Designing a minibinder against a BadM/Rrf2 family regulator

A phenylalanine in the opening loop of the target, a BadM/Rrf2 family transcriptional regulator, marks a site of largely hydrophobic helices edged with charges. Facing it is a 78-residue, three-helix binder. All structures and binding effects here come from computation, not measurement.

Target: MLFTKASEYALLSLMFIAQKDKPQDVDTISNELNISKSFLAKILQHMAREGILCSYKGANGGFHLAKKPNEINLKDIIEGAEKRPTAVFECSNSRDDCPSEKGEFCKIWSMFNVLQVKVDEFLETITLGDIISQKSLK

Starting binder: GHYRISAKFFLEIIAVYFERKGPEALESLRKLRRDFEDFYEEHKDIFKSKEEKEKMEEVKEYIEFLDEAEKEVERRRR

Backbone model:
């Protein structure tokens, strides 16, 4: 599913980090959002590997945005949280998980892939910049 | 469980985004819902396996989500 707890935590973390002048460490973000530190650390580290965040070491270390908020779309955020491409359906992107080549089965997967493409295009239109400019997310 | 809580969060974000973008942008949200509805109606009697029925149930969940987002956009415009 697109809208997982990991994706929610990723977005909430990015919204929090975007409002700060300095890098934010995992403990600070975990406490502010009441998110498991170990779960959050995995999400933030993956987003750093994907180029959404930069990580710093040391006493003033933590995470800050690697790109402008308008350069980070919702598809990027969900992929950064899930450690995999966005998927409307569990296997909508993967033909490799199809152990048997039945003509009807291959046709079915291509139909679901059409929906996946449309959702990807939709998610690419919404950016972190759009979201943080919405002061009324209450 | 867990995924339904996150759906409400993302529903509000999407609804506020499209409320701000105006009626032309809202049409793209409606078109996505209709694409999912068309897919469901065309295939609901074809997909019979347990796995296929589960995928069709997910399509219904997306239709419901998009419908709620459209309603929330319209509610906010008043």
């Amino acid at each position: 599913m697109l809208f997982t707890k990991a994706s929610e935590y990723a977005l909430l973390s990015l919204m929090f980090i975007a409002q700060k002048d300095k890098p934010q460490d995992v403990d600070t973000i975990s406490n502010e959002l009441n998110i498991s530190k170990s779960f959050l650390a995995k999400i933030l580290q993956h987003m750093a590997r994907e180029g959404i965040l930069c990580s710093y070491k040391g006493a003033n270390g933590g995470f800050h945005l690697a790109k402008k908020p308008n350069e980070i779309n919702l598809k990027d955020i969900i992929e950064g949280a899930e450690k995999r491409p966005t998927a409307v359906f569990e296997c909508s992107n993967s033909r490799d998980d199809c152990p048997s080549e039945k003509g009807e089965f291959c046709k079915i997967w291509s139909m679901f892939n059409v929906l996946q493409v449309k959702v990807d295009e939709f998610l690419e239109t919404i950016t972190l910049g759009d979201i943080i400019s919405q002061k009324s997310l209450k | 469980g867990h995924y339904r809580i996150s759906a409400k969060f993302f529903l509000e974000i999407i609804a506020v985004y499209f409320e701000r973008k105006g009626p032309e942008a809202l049409e793209s949200l409606r078109k996505l819902r209709r694409d999912f509805e068309d897919f469901y109606e065309e295939h609901k009697d074809i997909f019979k396996s347990k796995e296929e029925k589960e995928k069709m149930e997910e399509v219904k969940e997306y239709i419901e989500f998009l419908d709620e987002a459209e309603k929330e956009v319209e509610r906010r415009r008043r």

Mutations are always in the binder, and the residues they touch are the target's. Each trial is made on the current lead, initially the starting binder, and compared with it.

1. What does Y3→L/F9→L/Y62→M/F65→Y do? Y3 touches target M1, F9 meets E8, L11 and L12, Y62 contacts L2 and V88, and F65 rests on F3. Predicted binding is weaker. The binder shifts, L3 and Y65 find no lasting partner, L9 trades target L12 for F3, and M62 only grazes L2. Together these rings probably help seat the binder.

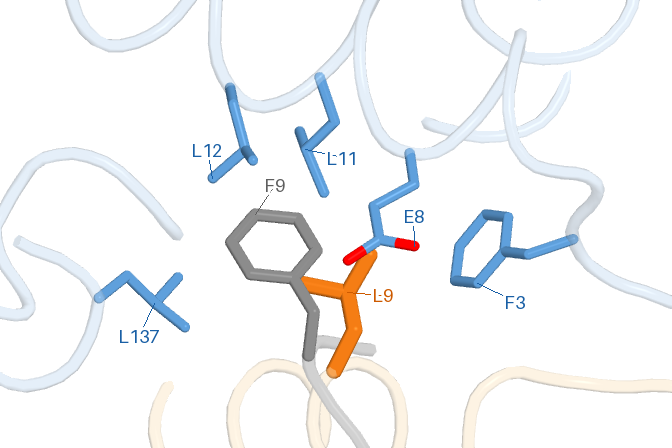
F9→L near target F3, E8, L11 and L12, with the old side chain gray, the new one orange and the target's residues blue. Here and below, any dashes link polar atoms that lie close in one sampled model; the text counts only contacts that most of the models share.

2. How does S6→N/K55→M fare? S6 hydrogen-bonds to target E8 and the backbone of T4 and K5, while K55 lies against F89 and F112. Predicted binding is stronger, making this the current lead. N6 loses those bonds, but M55 keeps both rings and binder M56 gains target F112. Uncharged methionine plausibly suits this aromatic patch better than lysine.

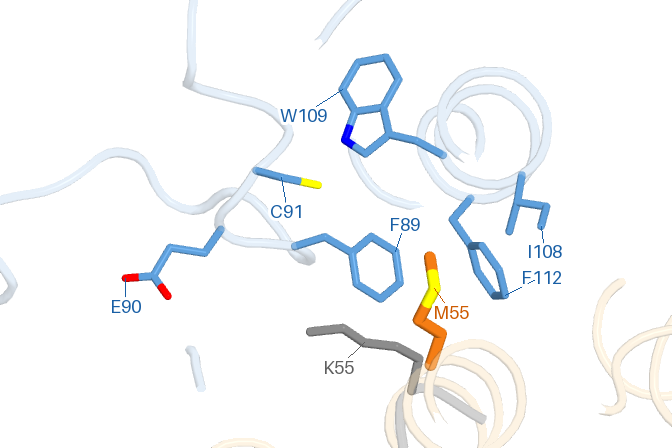
K55→M beside target F89, C91 and F112.

3. What follows from F39→Y/F47→M/E52→M? F39 and F47 share target M111 and F112, F39 also reaches L115, and E52 touches I108. Predicted binding is much weaker. In a shifted pose, Y39 meets I108 and M111, M47 has no stable contact, and M52 moves to F105. Losing both phenylalanines from target F112 may be the cost.

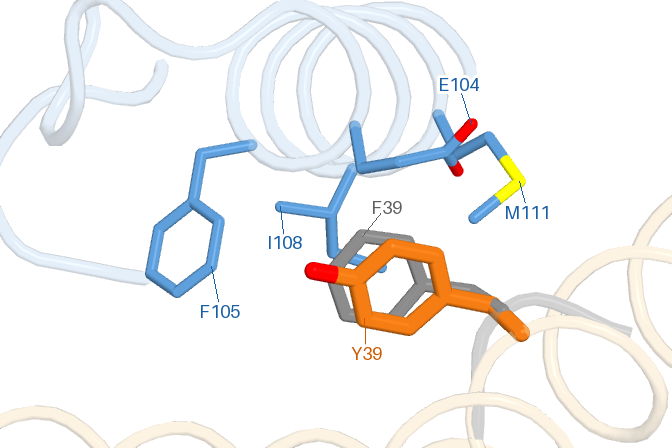
F39→Y near target I108 and M111, with the old binder laid onto the new pose.

4. And R20→M/D35→W/F39→M? R20 touches target Q134, D35 forms a salt bridge with K118, and F39 covers M111, F112 and L115. The prediction is far weaker binding. No reliable pose emerges, so blame is hard to place, though both a charge pair and an aromatic ring are removed.

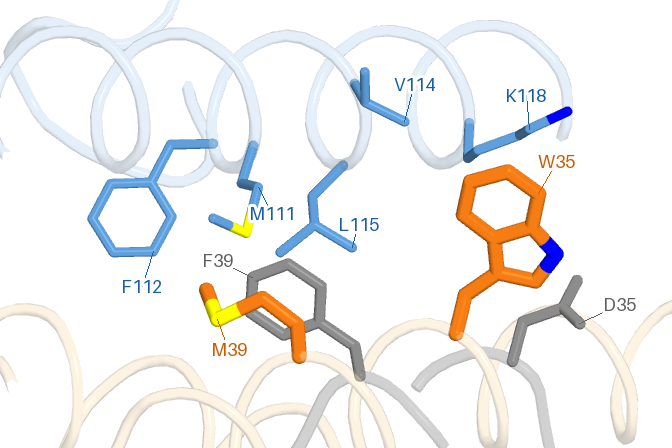
F39→M and D35→W near target M111, F112, L115 and K118.

5. What about Y17→M/R20→K? Y17 lies along target T125, I126 and D130, and R20 beside Q134. Binding is predicted to be weaker. K20 keeps Q134, while M17 exchanges T125 for I131 and Q134. Tyrosine's ring and hydroxyl may suit this partly polar edge better.

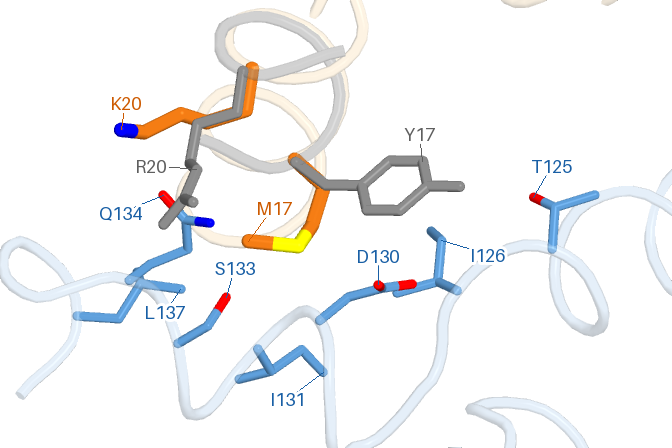
Y17→M and R20→K near target T125, I126, D130 and Q134.

6. Where does F9→W/I14→P/R20→S/F39→Y lead? F9 contacts target E8, L11 and L12, I14 meets F122, R20 meets Q134, and F39 covers M111, F112 and L115. Predicted binding is far weaker, with no dependable pose. Proline inside the first helix is one suspect, since it interrupts backbone hydrogen bonding.

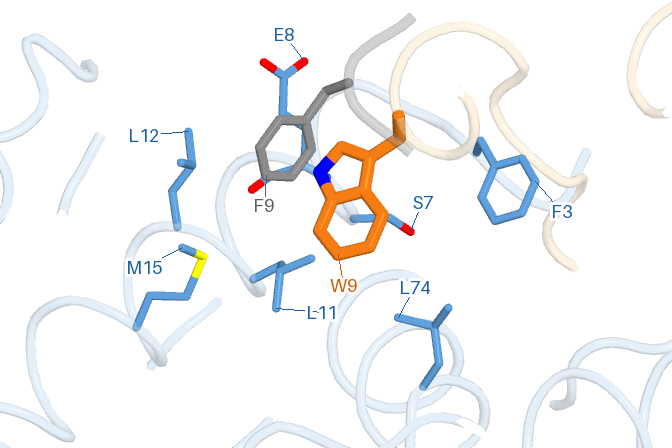
F9→W near target E8, L11 and L12, with the variant laid onto the earlier pose.

7. What happens with E12→D/F18→H/L32→I? E12 grazes target K138, F18 leans on F122, and L32 touches K118 and F122. Predicted binding is much weaker. The binder's placement becomes uncertain, leaving no contacts to explain why. Aspartate and isoleucine both favor helices less than the residues they replace, which may contribute.

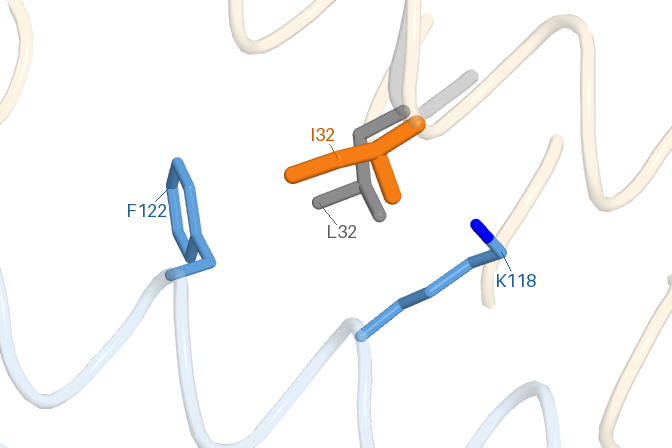
L32→I beside target K118 and F122, with the variant laid onto the earlier pose.

8. How does H2→S/F10→Y/E52→I turn out? H2 has no regular partner, F10 sits against target F3, S7 and E8, and E52 touches I108. Far weaker binding is predicted. Y10 and I52 keep those neighbors, and Y10 even bonds to E8's backbone, though binder F47 loses target F112. The contacts hardly explain the drop, but burying a hydroxyl may be costly.

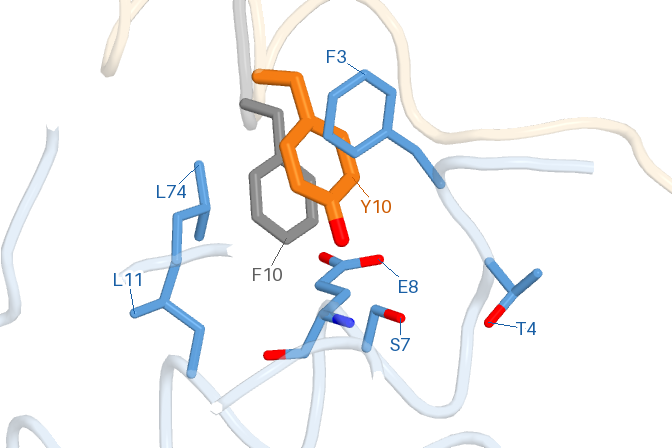
F10→Y among target F3, S7, E8 and L11.

9. What does F9→W/L32→I/F47→W bring? F9 meets target E8, L11 and L12, L32 meets K118 and F122, and F47 meets M111 and F112. Predicted binding is weaker. The pose moves: W9 loses L12, I32 trades F122 for V114, and W47 lands on E104, F105 and I108. The larger rings may not fit the original seat.

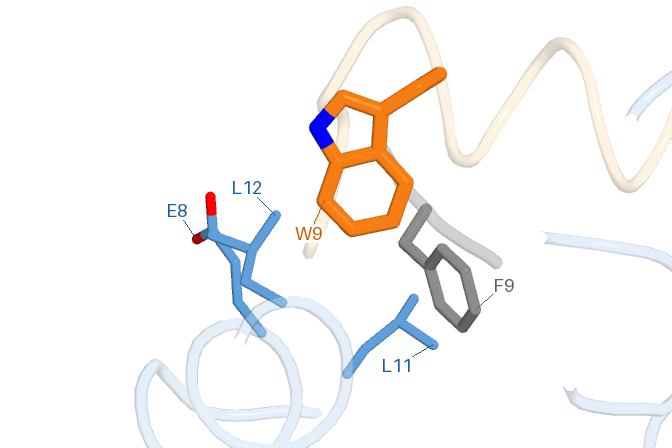
F9→W near target E8, L11 and L12, with the old binder laid onto the new pose.

10. And F10→L/I13→V/R20→E/Y62→F? F10 touches target F3, S7 and E8, I13 touches I131, R20 touches Q134, and Y62 touches L2 and V88. Predicted binding is about the same, and the current lead stays. L10 and V13 add L11, E20 bonds to K135's backbone, and F62 turns to V119 and F122. Gains and losses may cancel.

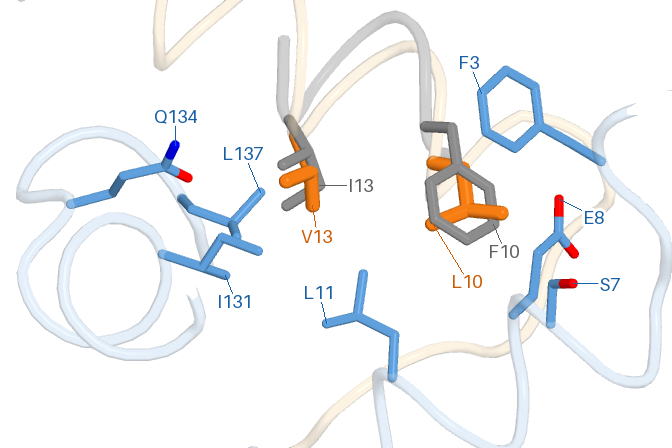
F10→L and I13→V near target F3, L11 and I131.

11. What comes of S49→E/E52→L/Y62→F? S49 has no lasting contact, E52 lies on target I108, and Y62 on L2 and V88. Predicted binding is stronger, and all three mutations enter the current lead. E49 stays free, L52 keeps I108, and F62 sits between L2 and V119. Shedding a charge and a hydroxyl beside hydrophobic partners probably helps.

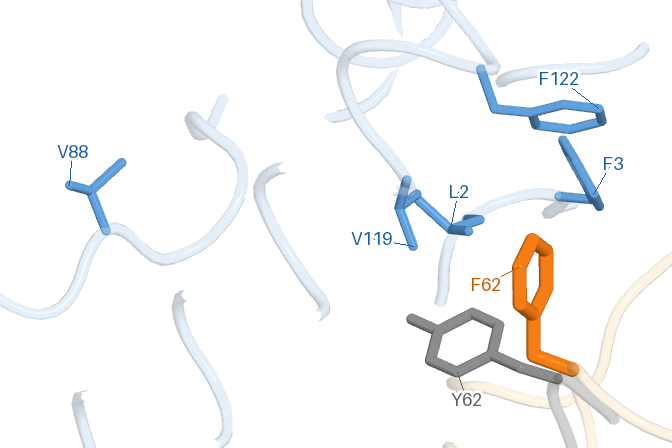
Y62→F among target L2, V88 and V119.

12. What is the effect of F10→L/S28→R? F10 spans target F3, S7 and E8, while S28 has no steady partner. Binding is predicted to be weaker. R28 finds no partner either, L10 keeps only F3, and binder F65 loses that same target ring. Leucine seems to underfill the space here, although it retained the contacts in trial 10.

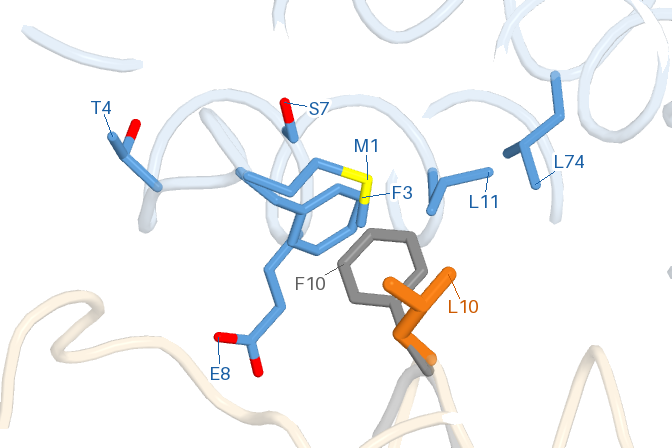
F10→L near target F3, S7 and E8.

13. How about I13→V/F18→T/S28→R/V59→A? I13 touches target I131, F18 touches F122, S28 is free, and V59 brushes F112 and L115. Predicted binding is stronger, giving a new current lead. V13 adds L11, A59 meets F89, R28 skims F122 and T125, and T18 loses contact. Binder K21 gains a salt bridge to target D130. Smaller side chains may let the helices settle closer.

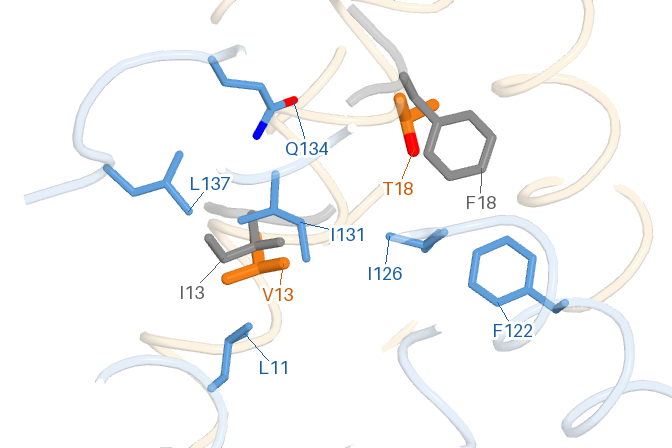
I13→V and F18→T near target L11, F122 and I131.

14. What does F10→E/R20→Q/K21→L/F62→Y do? F10 contacts target F3, S7 and E8, R20 hydrogen-bonds to S133, K21 pairs with D130, and F62 meets L2, V88 and V119. Predicted binding is far weaker, and no trustworthy pose remains. Placing an acid beside target E8 while removing D130's partner is a likely cause.

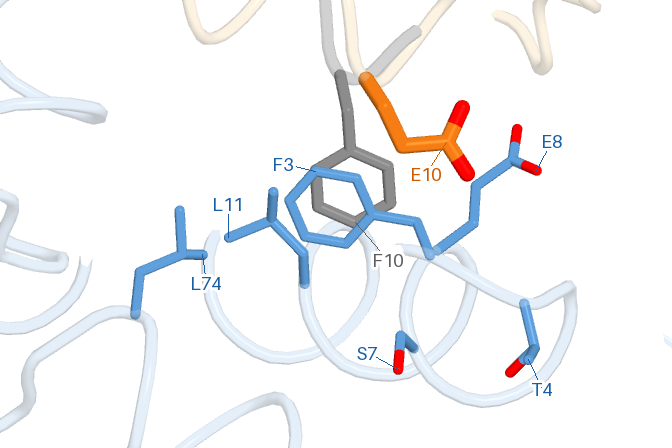
F10→E near target F3, S7 and E8.

15. And F10→L/M56→A? F10 rests on target F3, S7 and E8, and M56 on F112. Weaker binding is predicted. L10 again holds only F3, A56 falls out of reach, and binder F47 and L52 lose target I108. Both ends of the interface appear to loosen.

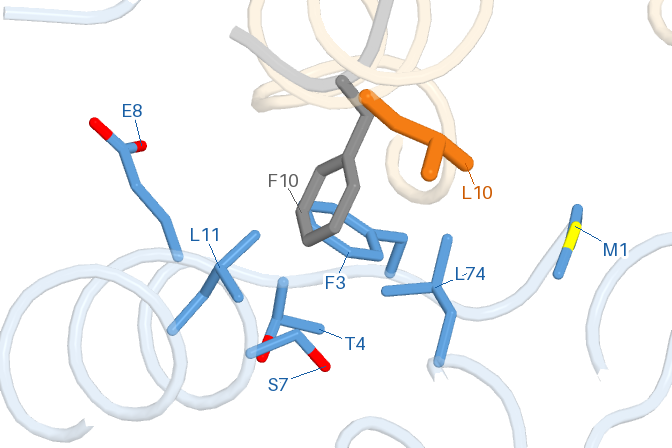
F10→L beside target F3, S7, E8 and L11.

16. What happens with H43→Y/M56→A? H43 touches target M111, and M56 touches F112. Predicted binding is weaker. Y43 adds I108, but A56 again has no partner. The shared mutation in these two trials suggests that methionine's reach to target F112 matters, though it is never tested alone.

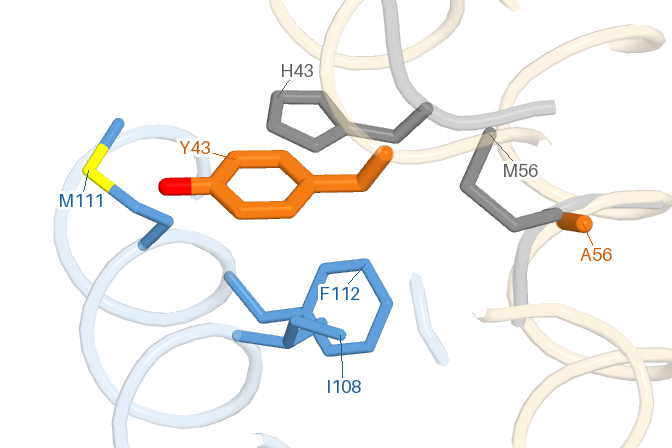
H43→Y and M56→A near target I108, M111 and F112.

17. How does Y3→L/F10→L fare? Y3 covers target M1 and L2, and F10 covers F3, S7 and E8. The prediction is weaker binding. L3 merely brushes its partners, L10 retains only F3, and binder I5 loses target F3. Broad rings probably cover the target's opening stretch better.

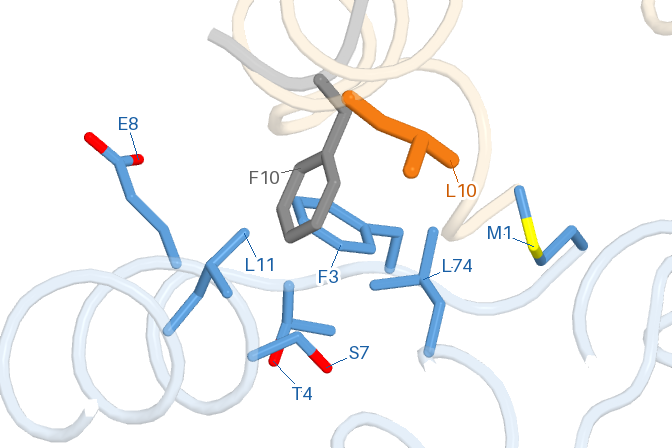
F10→L near target M1, F3, S7 and E8.

18. What about Y17→M/K21→R/H43→Y? Y17 lies on target I126 and D130 and hydrogen-bonds with T125 and Q134, K21 pairs with D130, and H43 touches M111. Predicted binding is weaker. R21 and Y43 keep their partners, but M17 loses the hydrogen bonds. As in trial 5, the missing tyrosine is the likely reason.

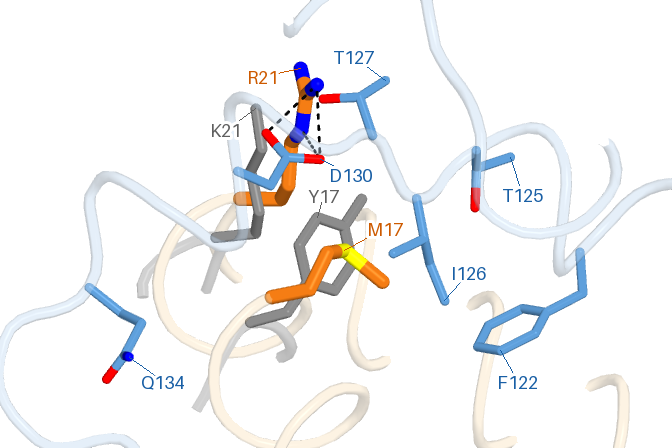
Y17→M and K21→R near target T125, I126, D130 and Q134.

19. What follows from I5→M/K21→N/D35→W? I5 touches target F3, while K21 and D35 form salt bridges with D130 and K118. Predicted binding is much weaker. M5 and N21 lose contact, and W35 lies across V114, L115 and K118. Extra hydrophobic surface apparently cannot make up for the lost charge pairs and packing.

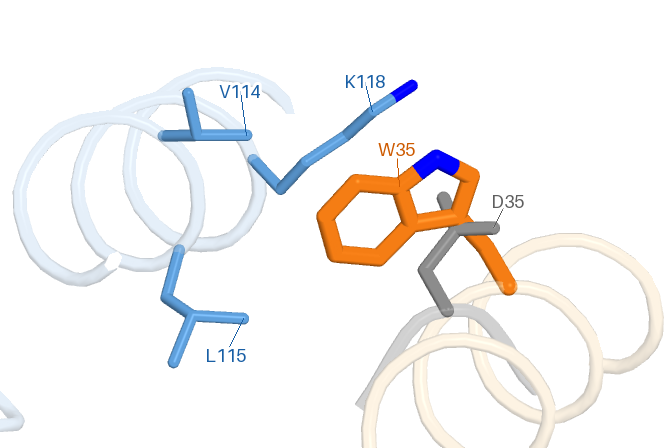
D35→W beside target V114, L115 and K118.

The best design overall comes from trial 13 and also carries the mutations of trials 2 and 11. Its predicted binding is far stronger than the starting binder's, and its interface is modelled with confidence.

Final binder: GHYRINAKFFLEVIAVYTERKGPEALERLRKLRRDFEDFYEEHKDIFKEKELKEMMEEAKEFIEFLDEAEKEVERRRR

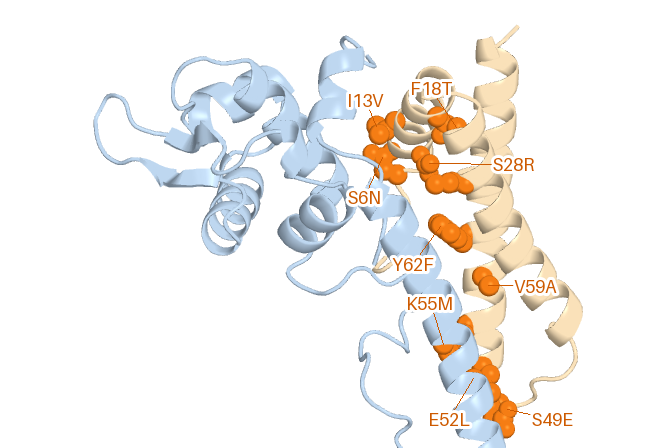
The final complex, with the target pale blue, the binder pale orange and side chains that differ from the start as orange spheres.

What does this target want from a binder? Since every trial combines mutations, preferences at single positions are inferences. The predictions favor aromatic cover for the target's opening loop and first helix, from binder Y3, F9, F10, F62 and F65. Around target F89, I108, M111, F112 and L115, they favor uncharged, hydrophobic side chains: binder F39, F47, L52, M55 and M56. Binder I14, L29 and L32 cover target F122, and small residues suit binder positions 13 and 59.

At the edges, the predictions favor binder Y17 for hydrogen bonding to the backbone of target T125, and opposite charges that pair binder K21 with target D130 and binder D35 with target K118. They disfavor tyrosine or glutamate at binder position 10, tryptophan at 9, 35 or 47, alanine at 56 and proline within the first helix.